The target was a DUF86 domain-containing protein from Bacteroidales: MREEIRNVGRLEHMLQAINVLLEYRDKYSETDIKNDPILFFGFAKHIEIIGEAAYKLTLEYKAQHKEAPWAPIEKMRHILVHGYYKIDKDSVMQVLKEDIEPLKPIIQKLFDEELEKHKDEI

The starting design was a 65-residue minibinder: DKELEKIRKEFEQLERFVKMLIKAVEKAKGKSPLTEVDRNFFGGAFMVLAEIDPHLTERLKKALQ

Predicted complex (target, then binder):
């Protein structure tokens, strides 16, 4: 399988995680999220998933699509770097409140375009 | 000793989190099957918990030697 085709799946994984985060963010208060370990783990993991998927996109693809802020997105892969004992709750909440929703239209458009480009090869 | 007490506290905390995860899933399920969003969200929480434990048992075995 060519590397460019794998980018479609990586964009899909980013979009799926974005949608999960936005739906669950709307269900709970900031206090609930920070104080319920299970909610907090769910949010933190999906932020990490977005960053990991963006990290795995080919360098050529990211160079061709500078409309996305790849460097900030990729840093999300480090949200769990110290394990569950030391996750920075304020960083997680900042990402949830300010960074996820603006990504959705950007990643949705990129996914739709890449899927159409490679549709006959999937 | 101090390492054994730390390990014991970590096992107790992990057990508590697993019980909380089960309760959260049961509450979300209620009378209906979990939605795809629910499954993805709690699957992520499970992944965090699974990563916590992979070395804890080995640390206990080593500390008991």
């Amino acid at each position: 399988m060519r590397e460019e085709i794998r980018n479609v799946g990586r964009l899909e994984h980013m979009l799926q995680a974005i949608n999960v985060l936005l739906e669950y963010r709307d269900k709970y208060s900031e206090t609930d999220i920070k104080n319920d370990p299970i909610l907090f783990f769910g949010f933190a993991k999906h932020i990490e998933i977005i960053g990991e998927a963006a990290y795995k996109l080919t360098l050529e693809y990211k160079a061709q699509h500078k409309e996305a802020p790849w460097a900030p997105i990729e840093k999300m892969r480090h949200i769990l770097v110290h394990g569950y004992y030391k996750i920075d709750k304020d960083s997680v909440m900042q990402v949830l409140k300010e960074d996820i929703e603006p990504l959705k239209p950007i990643i949705q458009k990129l996914f739709d375009e890449e899927l159409e480009k490679h549709k006959d090869e999937i | 000793d101090k390492e054994l007490e730390k390990i014991r506290k970590e096992f107790e905390q992990l057990e508590r989190f697993v019980k909380m995860l089960i309760k959260a899933v049961e509450k979300a399920k209620g009378k209906s099957p979990l939605t795809e969003v629910d499954r993805n969200f709690f699957g992520g929480a499970f992944m965090v918990l699974a990563e916590i434990d992979p070395h804890l048992t080995e640390r206990l075995k080593k500390a008991l030697q």

The site was mostly helical, with a hydrophobic patch around target Ile38 and Phe41 bordered by Tyr24, Lys27, Lys45 and the loop residues Tyr84 and Tyr85. Two binder helices met this surface, helix 2 making most of the contacts. All structures and effects described here came from computation, not experiment. Each trial mutated the parent, the best design up to that point.

## Trial 1: E10M and V37I

The predicted effect of E10M with V37I was negative. Binder Met10 lost the faint contact that Glu10 had made with target Tyr85, while binder Ile37 lay against target Val20, Glu23 and Tyr24, just as valine had. The extra carbon found no new partner, but neither mutation could be blamed alone.

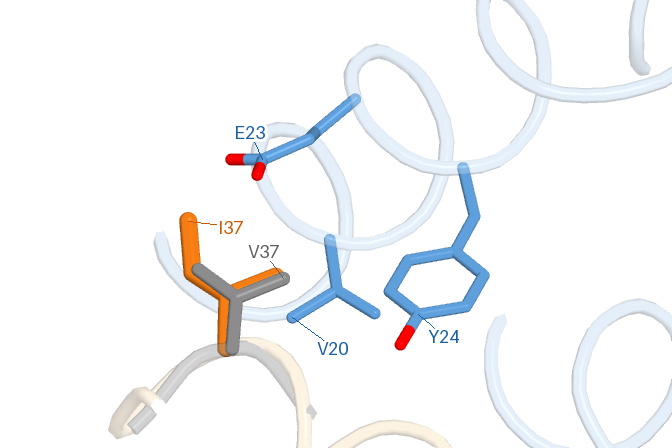
V37I beside target Val20, Glu23 and Tyr24, with the old side chain gray, the new one orange and target residues blue. Throughout, dashed lines are the polar contacts of just the one model drawn; the discussion ignores those that don't recur across predictions.

## Trial 2: F41L and E51D

With F41L and E51D, the modelled interface deteriorated sharply. In the parent, binder Phe41 nestled among target Val20, Tyr24, Leu39, Gly42 and Phe43, and binder Glu51 formed a salt bridge with target Lys45. The variant could not be placed reliably. Leucine may have underfilled the ring's space, and aspartate may have fallen short of the lysine.

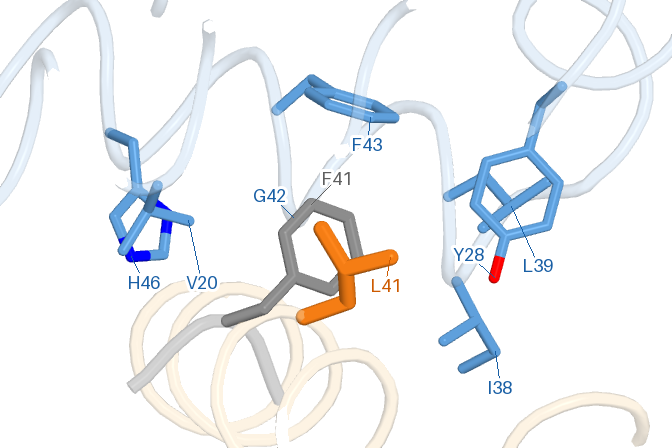
F41L among target Val20, Tyr28, Ile38, Leu39, Gly42, Phe43 and His46.

## Trial 3: F17Y and F41L

Pairing F17Y with F41L gave a large predicted loss and an uncertain binding position. Binder Phe17, in helix 1, had rested on target Pro37, Phe41 and Tyr84, mostly nonpolar surroundings for an added hydroxyl. Two large losses now shared F41L, casting suspicion on it without isolating it.

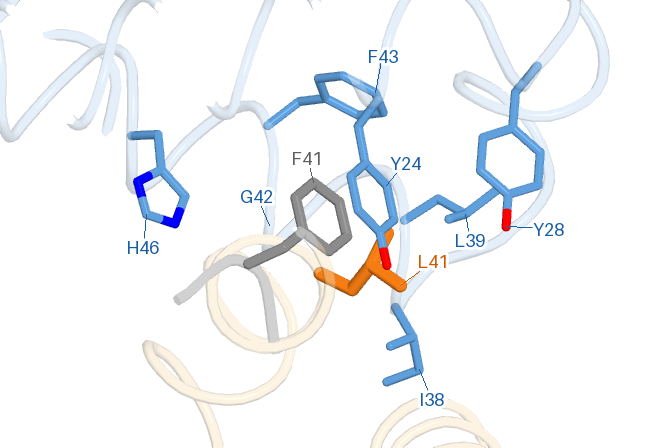
F41L laid onto the parent's pose, with target Tyr24, Tyr28, Ile38, Leu39, Gly42, Phe43 and His46.

## Trial 4: A28T

A28T made the design far less likely to bind, by the model. Binder Ala28, in helix 1, had no lasting contact with the target, and the threonine variant gave no dependable complex. The contacts did not explain the result.

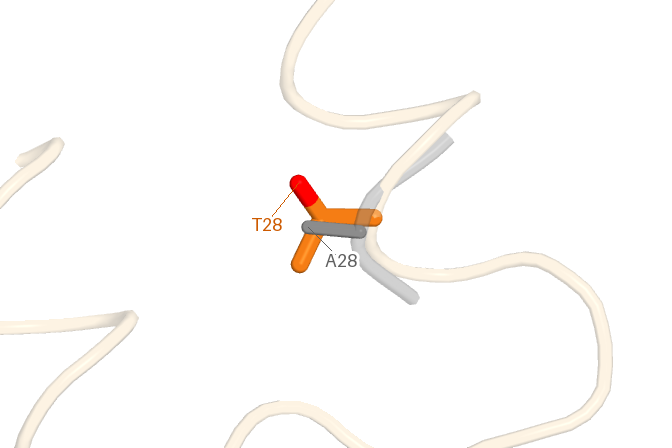
A28T, with no target residue near enough to draw.

## Trial 5: D38Y

D38Y was expected to reduce affinity greatly. Binder Asp38, in helix 2, had hydrogen-bonded to target Tyr24 and formed a salt bridge with target Lys27. Bulky, neutral tyrosine could not supply that charge pairing, which may be why no convincing complex emerged.

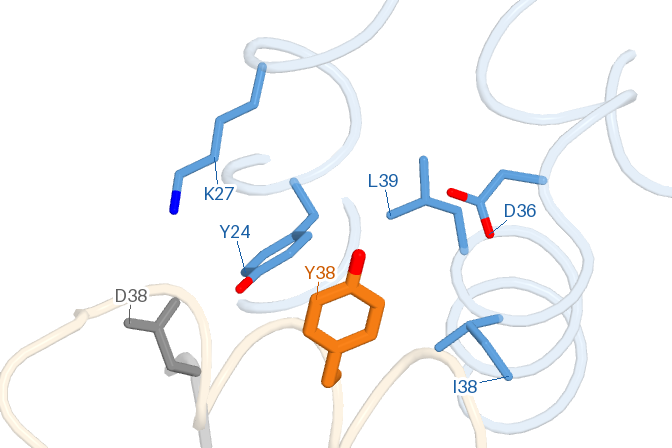
D38Y laid onto the parent's pose, with target Tyr24, Lys27, Asp36, Ile38 and Leu39.

## Trial 6: E10D and D38N

Together, E10D and D38N had a strongly negative predicted effect, leaving the binder's placement in doubt. Asparagine kept the size of binder Asp38 but removed the charge facing target Lys27. Both replacements at position 38 thus suggested a need for the carboxylate, though shortening binder Glu10 near target Tyr85 may have contributed here.

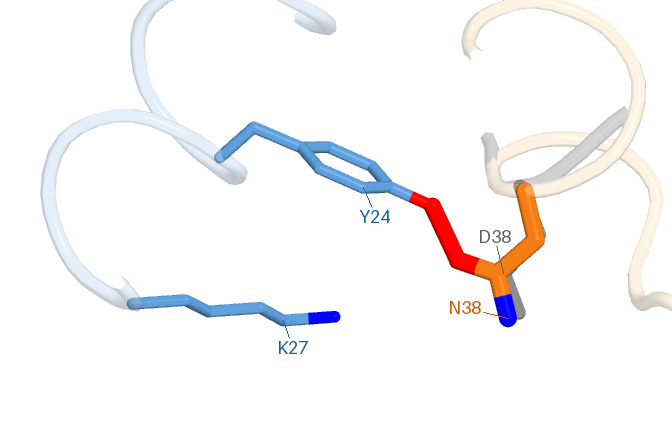
D38N beside target Tyr24 and Lys27.

## Trial 7: E10L and I52V

A predicted loss followed E10L with I52V. Binder Leu10 made no stable target contact, while the smaller Val52 still reached target Tyr84. Binder Ala24 and Ala45 gained contact with target Ile38, but binder Phe17 lost target Pro37 and Tyr84. That exchange of aromatic packing for small methyl contacts may have been the cost.

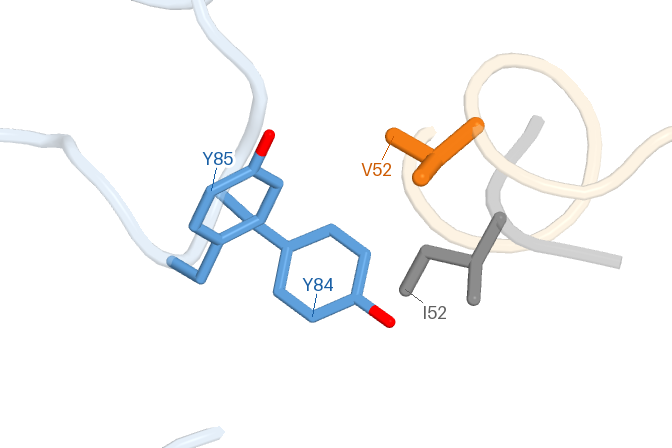
I52V beside target Tyr84 and Tyr85.

## Trial 8: V37I and A45G

The modelled interface deteriorated severely with V37I and A45G, and the new contacts could not be trusted. Binder Val37 had lain against target Val20, Glu23 and Tyr24, and binder Ala45 against target Phe41. Glycine removed the alanine's methyl group and may have loosened helix 2, although its effect was not separated from that of V37I.

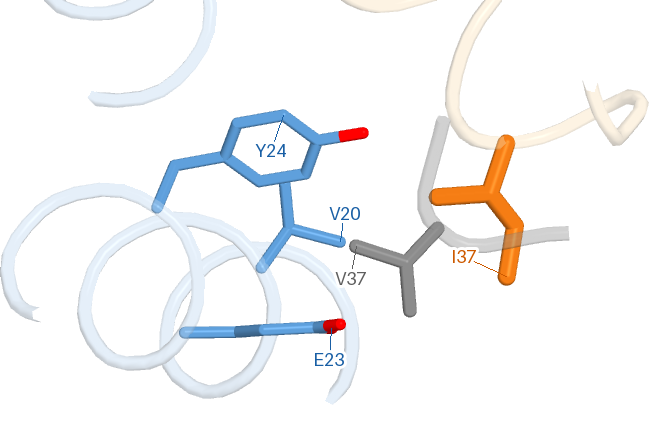
V37I with target Val20, Glu23 and Tyr24.

## Trial 9: F42L

By the model, F42L left the design less likely to bind. Binder Phe42 had covered target Ile38, whereas the leucine variant had no well-defined position on the target. Hydrophobicity alone seemed insufficient, perhaps because leucine lacked the ring's broad face. The starting design remained the parent.

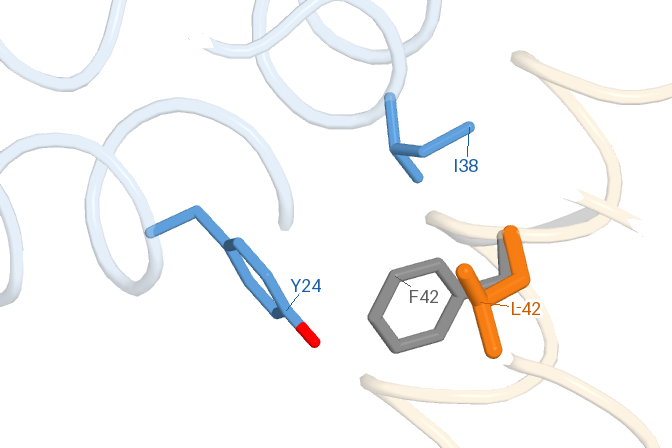
F42L near target Tyr24 and Ile38.

## Trial 10: F17W

F17W was expected to enhance affinity greatly. Binder Trp17 met the same target residues as phenylalanine had: Pro37, Phe41 and Tyr84. The larger indole probably covered this proline and the two aromatic rings more fully, improving an existing contact without adding partners. This variant became the parent.

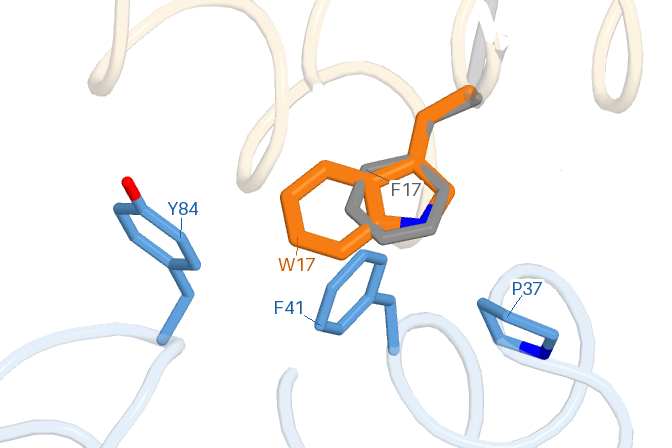
F17W against target Pro37, Phe41 and Tyr84.

## Trial 11: A28T and P54D

The predicted effect of A28T with P54D was positive, and both were carried forward alongside F17W. Binder Thr28 now grazed target Tyr24, while position 54 stayed off the interface. Elsewhere, binder Ile52 gained packing against target Phe41, and binder Glu51 came near target Glu48, a potentially repulsive pairing.

Removing a proline may have regularized helix 2. However, P54D was never tried alone, and A28T had given a large predicted loss in a different parent, so the credit could not be divided.

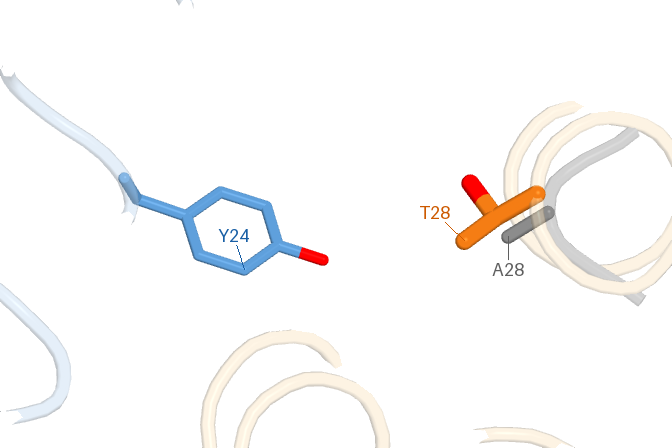
A28T beside target Tyr24.

## Trial 12: E10Q and A45R

E10Q with A45R produced a large predicted loss and no reliable complex. In the parent, binder Glu10 now rested against target Tyr85, and binder Ala45 lightly touched target Ile38, Phe41 and Gly42. A long, charged arginine probably fitted this tight nonpolar space poorly, though E10Q may have shared the blame.

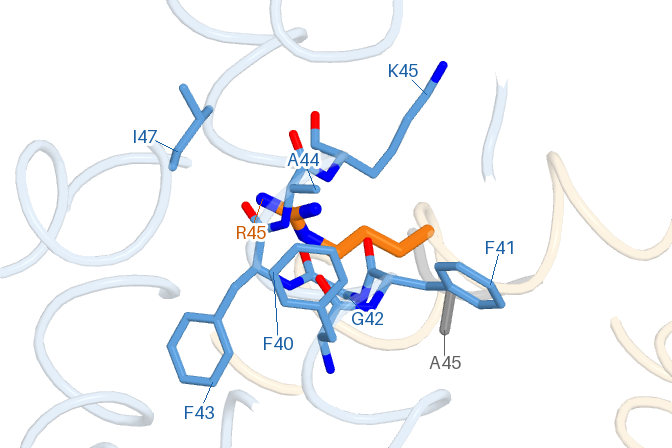
A45R laid onto the parent's pose, with target Phe40, Phe41, Gly42, Phe43, Ala44, Lys45 and Ile47.

## Trial 13: V48A

V48A was expected to reduce affinity. Binder Val48, in helix 2, had spanned target Phe41 and Lys45, but alanine reached only the phenylalanine. Valine's branches probably helped by covering the hydrocarbon stem of the lysine.

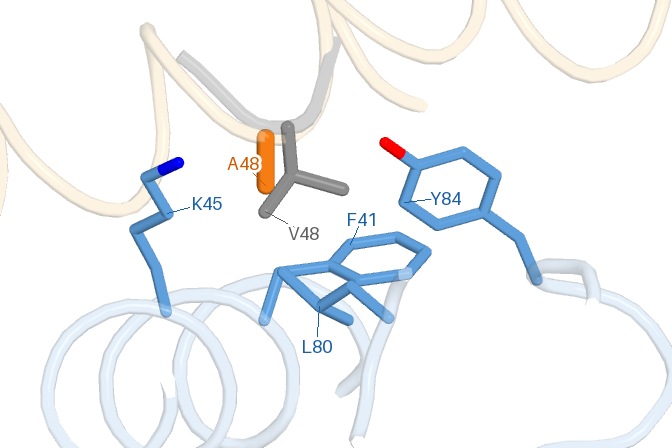
V48A with target Phe41, Lys45, Leu80 and Tyr84.

## Trial 14: I22V

The predicted effect of I22V was neutral, and the parent was kept. Neither isoleucine nor valine at this helix 1 position engaged the target consistently, so trimming one carbon apparently cost the interface nothing.

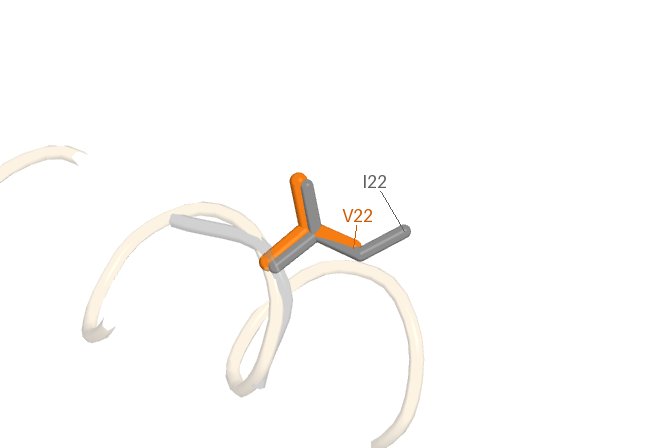
I22V, with no target residue close enough to show.

## Trial 15: N40D

N40D left the modelled interface essentially unchanged and was not adopted. Binder Asn40 and Asp40 each made a backbone hydrogen bond with target His46. A bond through the main chain can survive a side-chain swap, which probably explained the tolerance.

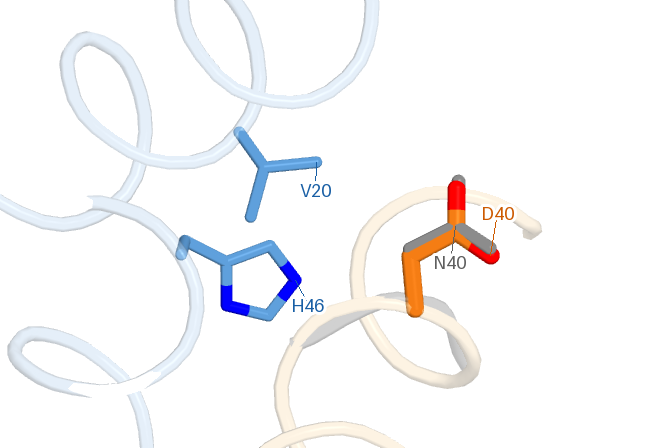
N40D beside target Val20 and His46.

## Trial 16: F42Y

With F42Y, the design was about as likely to bind as before, by the model, so the parent stayed. Binder Tyr42 kept the contact with target Ile38, while target Phe41 gained binder Ala45 as a partner and lost binder Ile52. Set against F42L, this suggested that the aromatic ring mattered and a hydroxyl was acceptable.

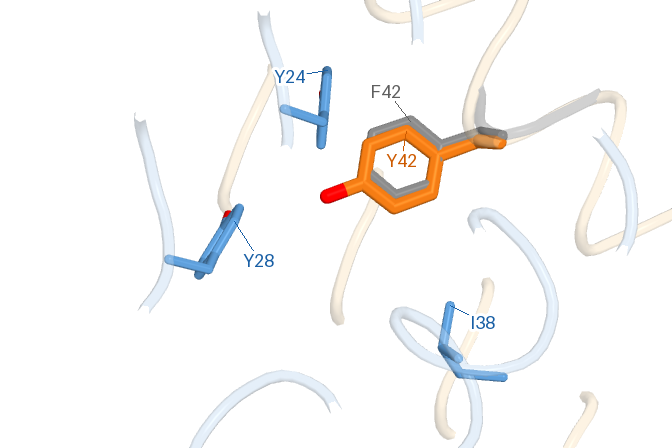
F42Y near target Tyr24, Tyr28 and Ile38.

## Trial 17: F46L

F46L brought neither a predicted gain nor a loss and was not retained. Neither side chain at this helix 2 position held a target contact, although binder Ile52 again slipped off target Phe41. Unlike the ring at binder position 42, this one appeared dispensable.

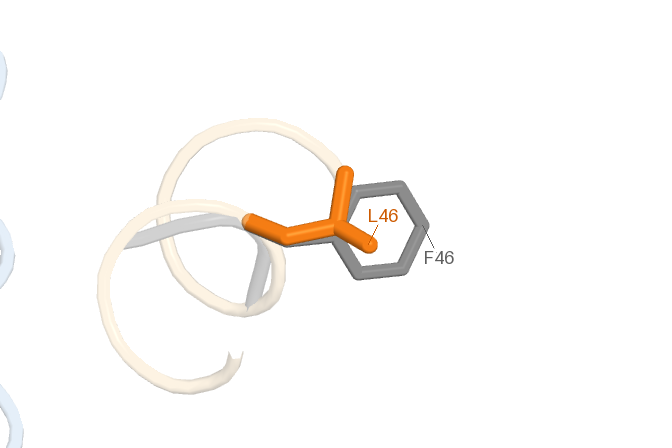
F46L, with no target residue within drawing range.

## Trial 18: I22V and N40D

Combining I22V and N40D was expected to leave affinity about the same, as each had alone. Binder Val22 remained off the interface, while Asp40 kept the backbone hydrogen bond with target His46 and added packing against target Val20. The extra contact was not enough to displace the parent.

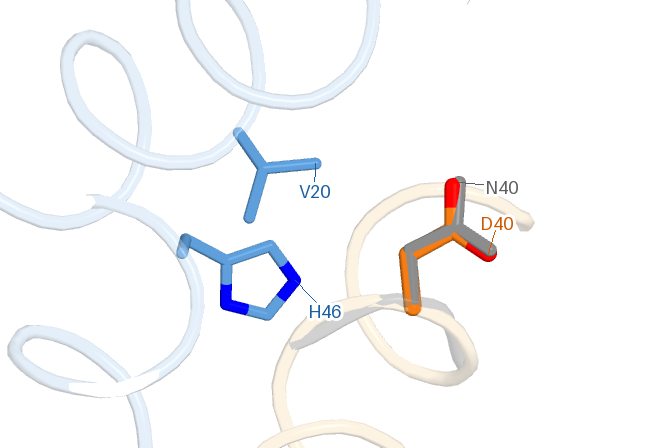
N40D with target Val20 and His46.

## Trial 19: R8K and A50M

R8K with A50M had no appreciable predicted effect, and the parent stood. Neither binder position, one in each helix, engaged the target before or after mutation. Binder Ala45 settled against target Phe41, with no evident benefit.

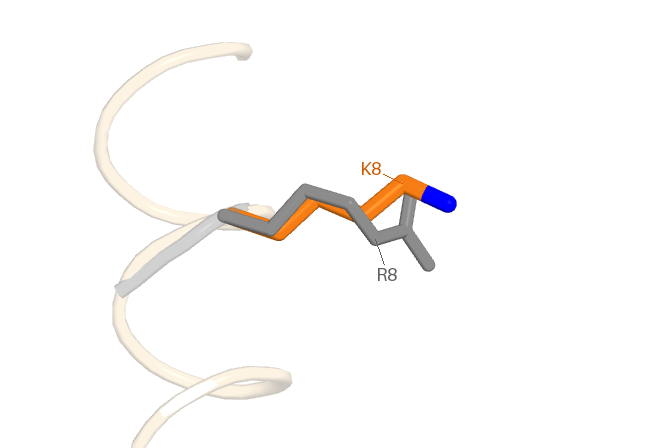
R8K, with no target residue near enough to appear.

## The resulting design

The best design came from trial 11 and carried F17W, A28T and P54D: DKELEKIRKEFEQLERWVKMLIKAVEKTKGKSPLTEVDRNFFGGAFMVLAEIDDHLTERLKKALQ

Its interface was predicted with confidence, and by the model it was far more likely to bind than the starting design.

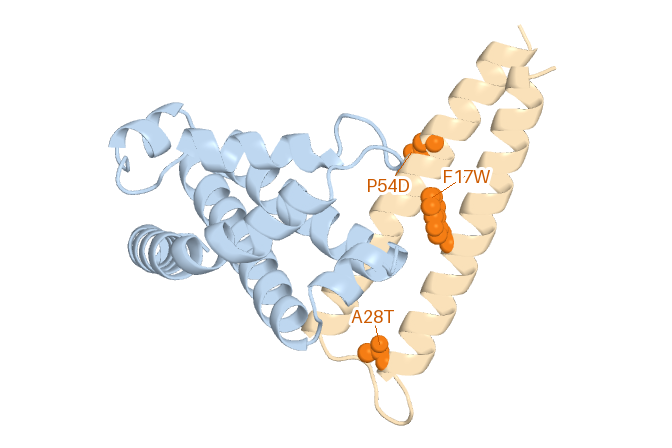
The final complex, with the target pale blue, the binder pale orange and the side chains changed by F17W, A28T and P54D as orange spheres.

The predictions favored broad hydrophobic coverage of target Pro37, Ile38 and Phe41. Tryptophan at binder position 17 gave the clearest gain, and Met20, Leu21, Val48, Leu49 and Ile52 supplied the binder's surrounding packing. Position 42 did best with a ring, either phenylalanine or tyrosine. Binder Val37 and Phe41 covered the area around target Val20 and Tyr24, and binder Glu10 rested on target Tyr85. At the polar edges, the favored design paired binder Asp38 and Glu51 with target Lys27 and Lys45, while either asparagine or aspartate at binder position 40 preserved the backbone bond with target His46.

The predictions argued against shrinking binder Phe42 or Val48 and against removing the charge of Asp38. On the less certain evidence of paired mutations, they also disfavored leucine at 41, isoleucine at 37, glycine or arginine in place of the small Ala45, shorter side chains at 51 and 52, and replacing Glu10.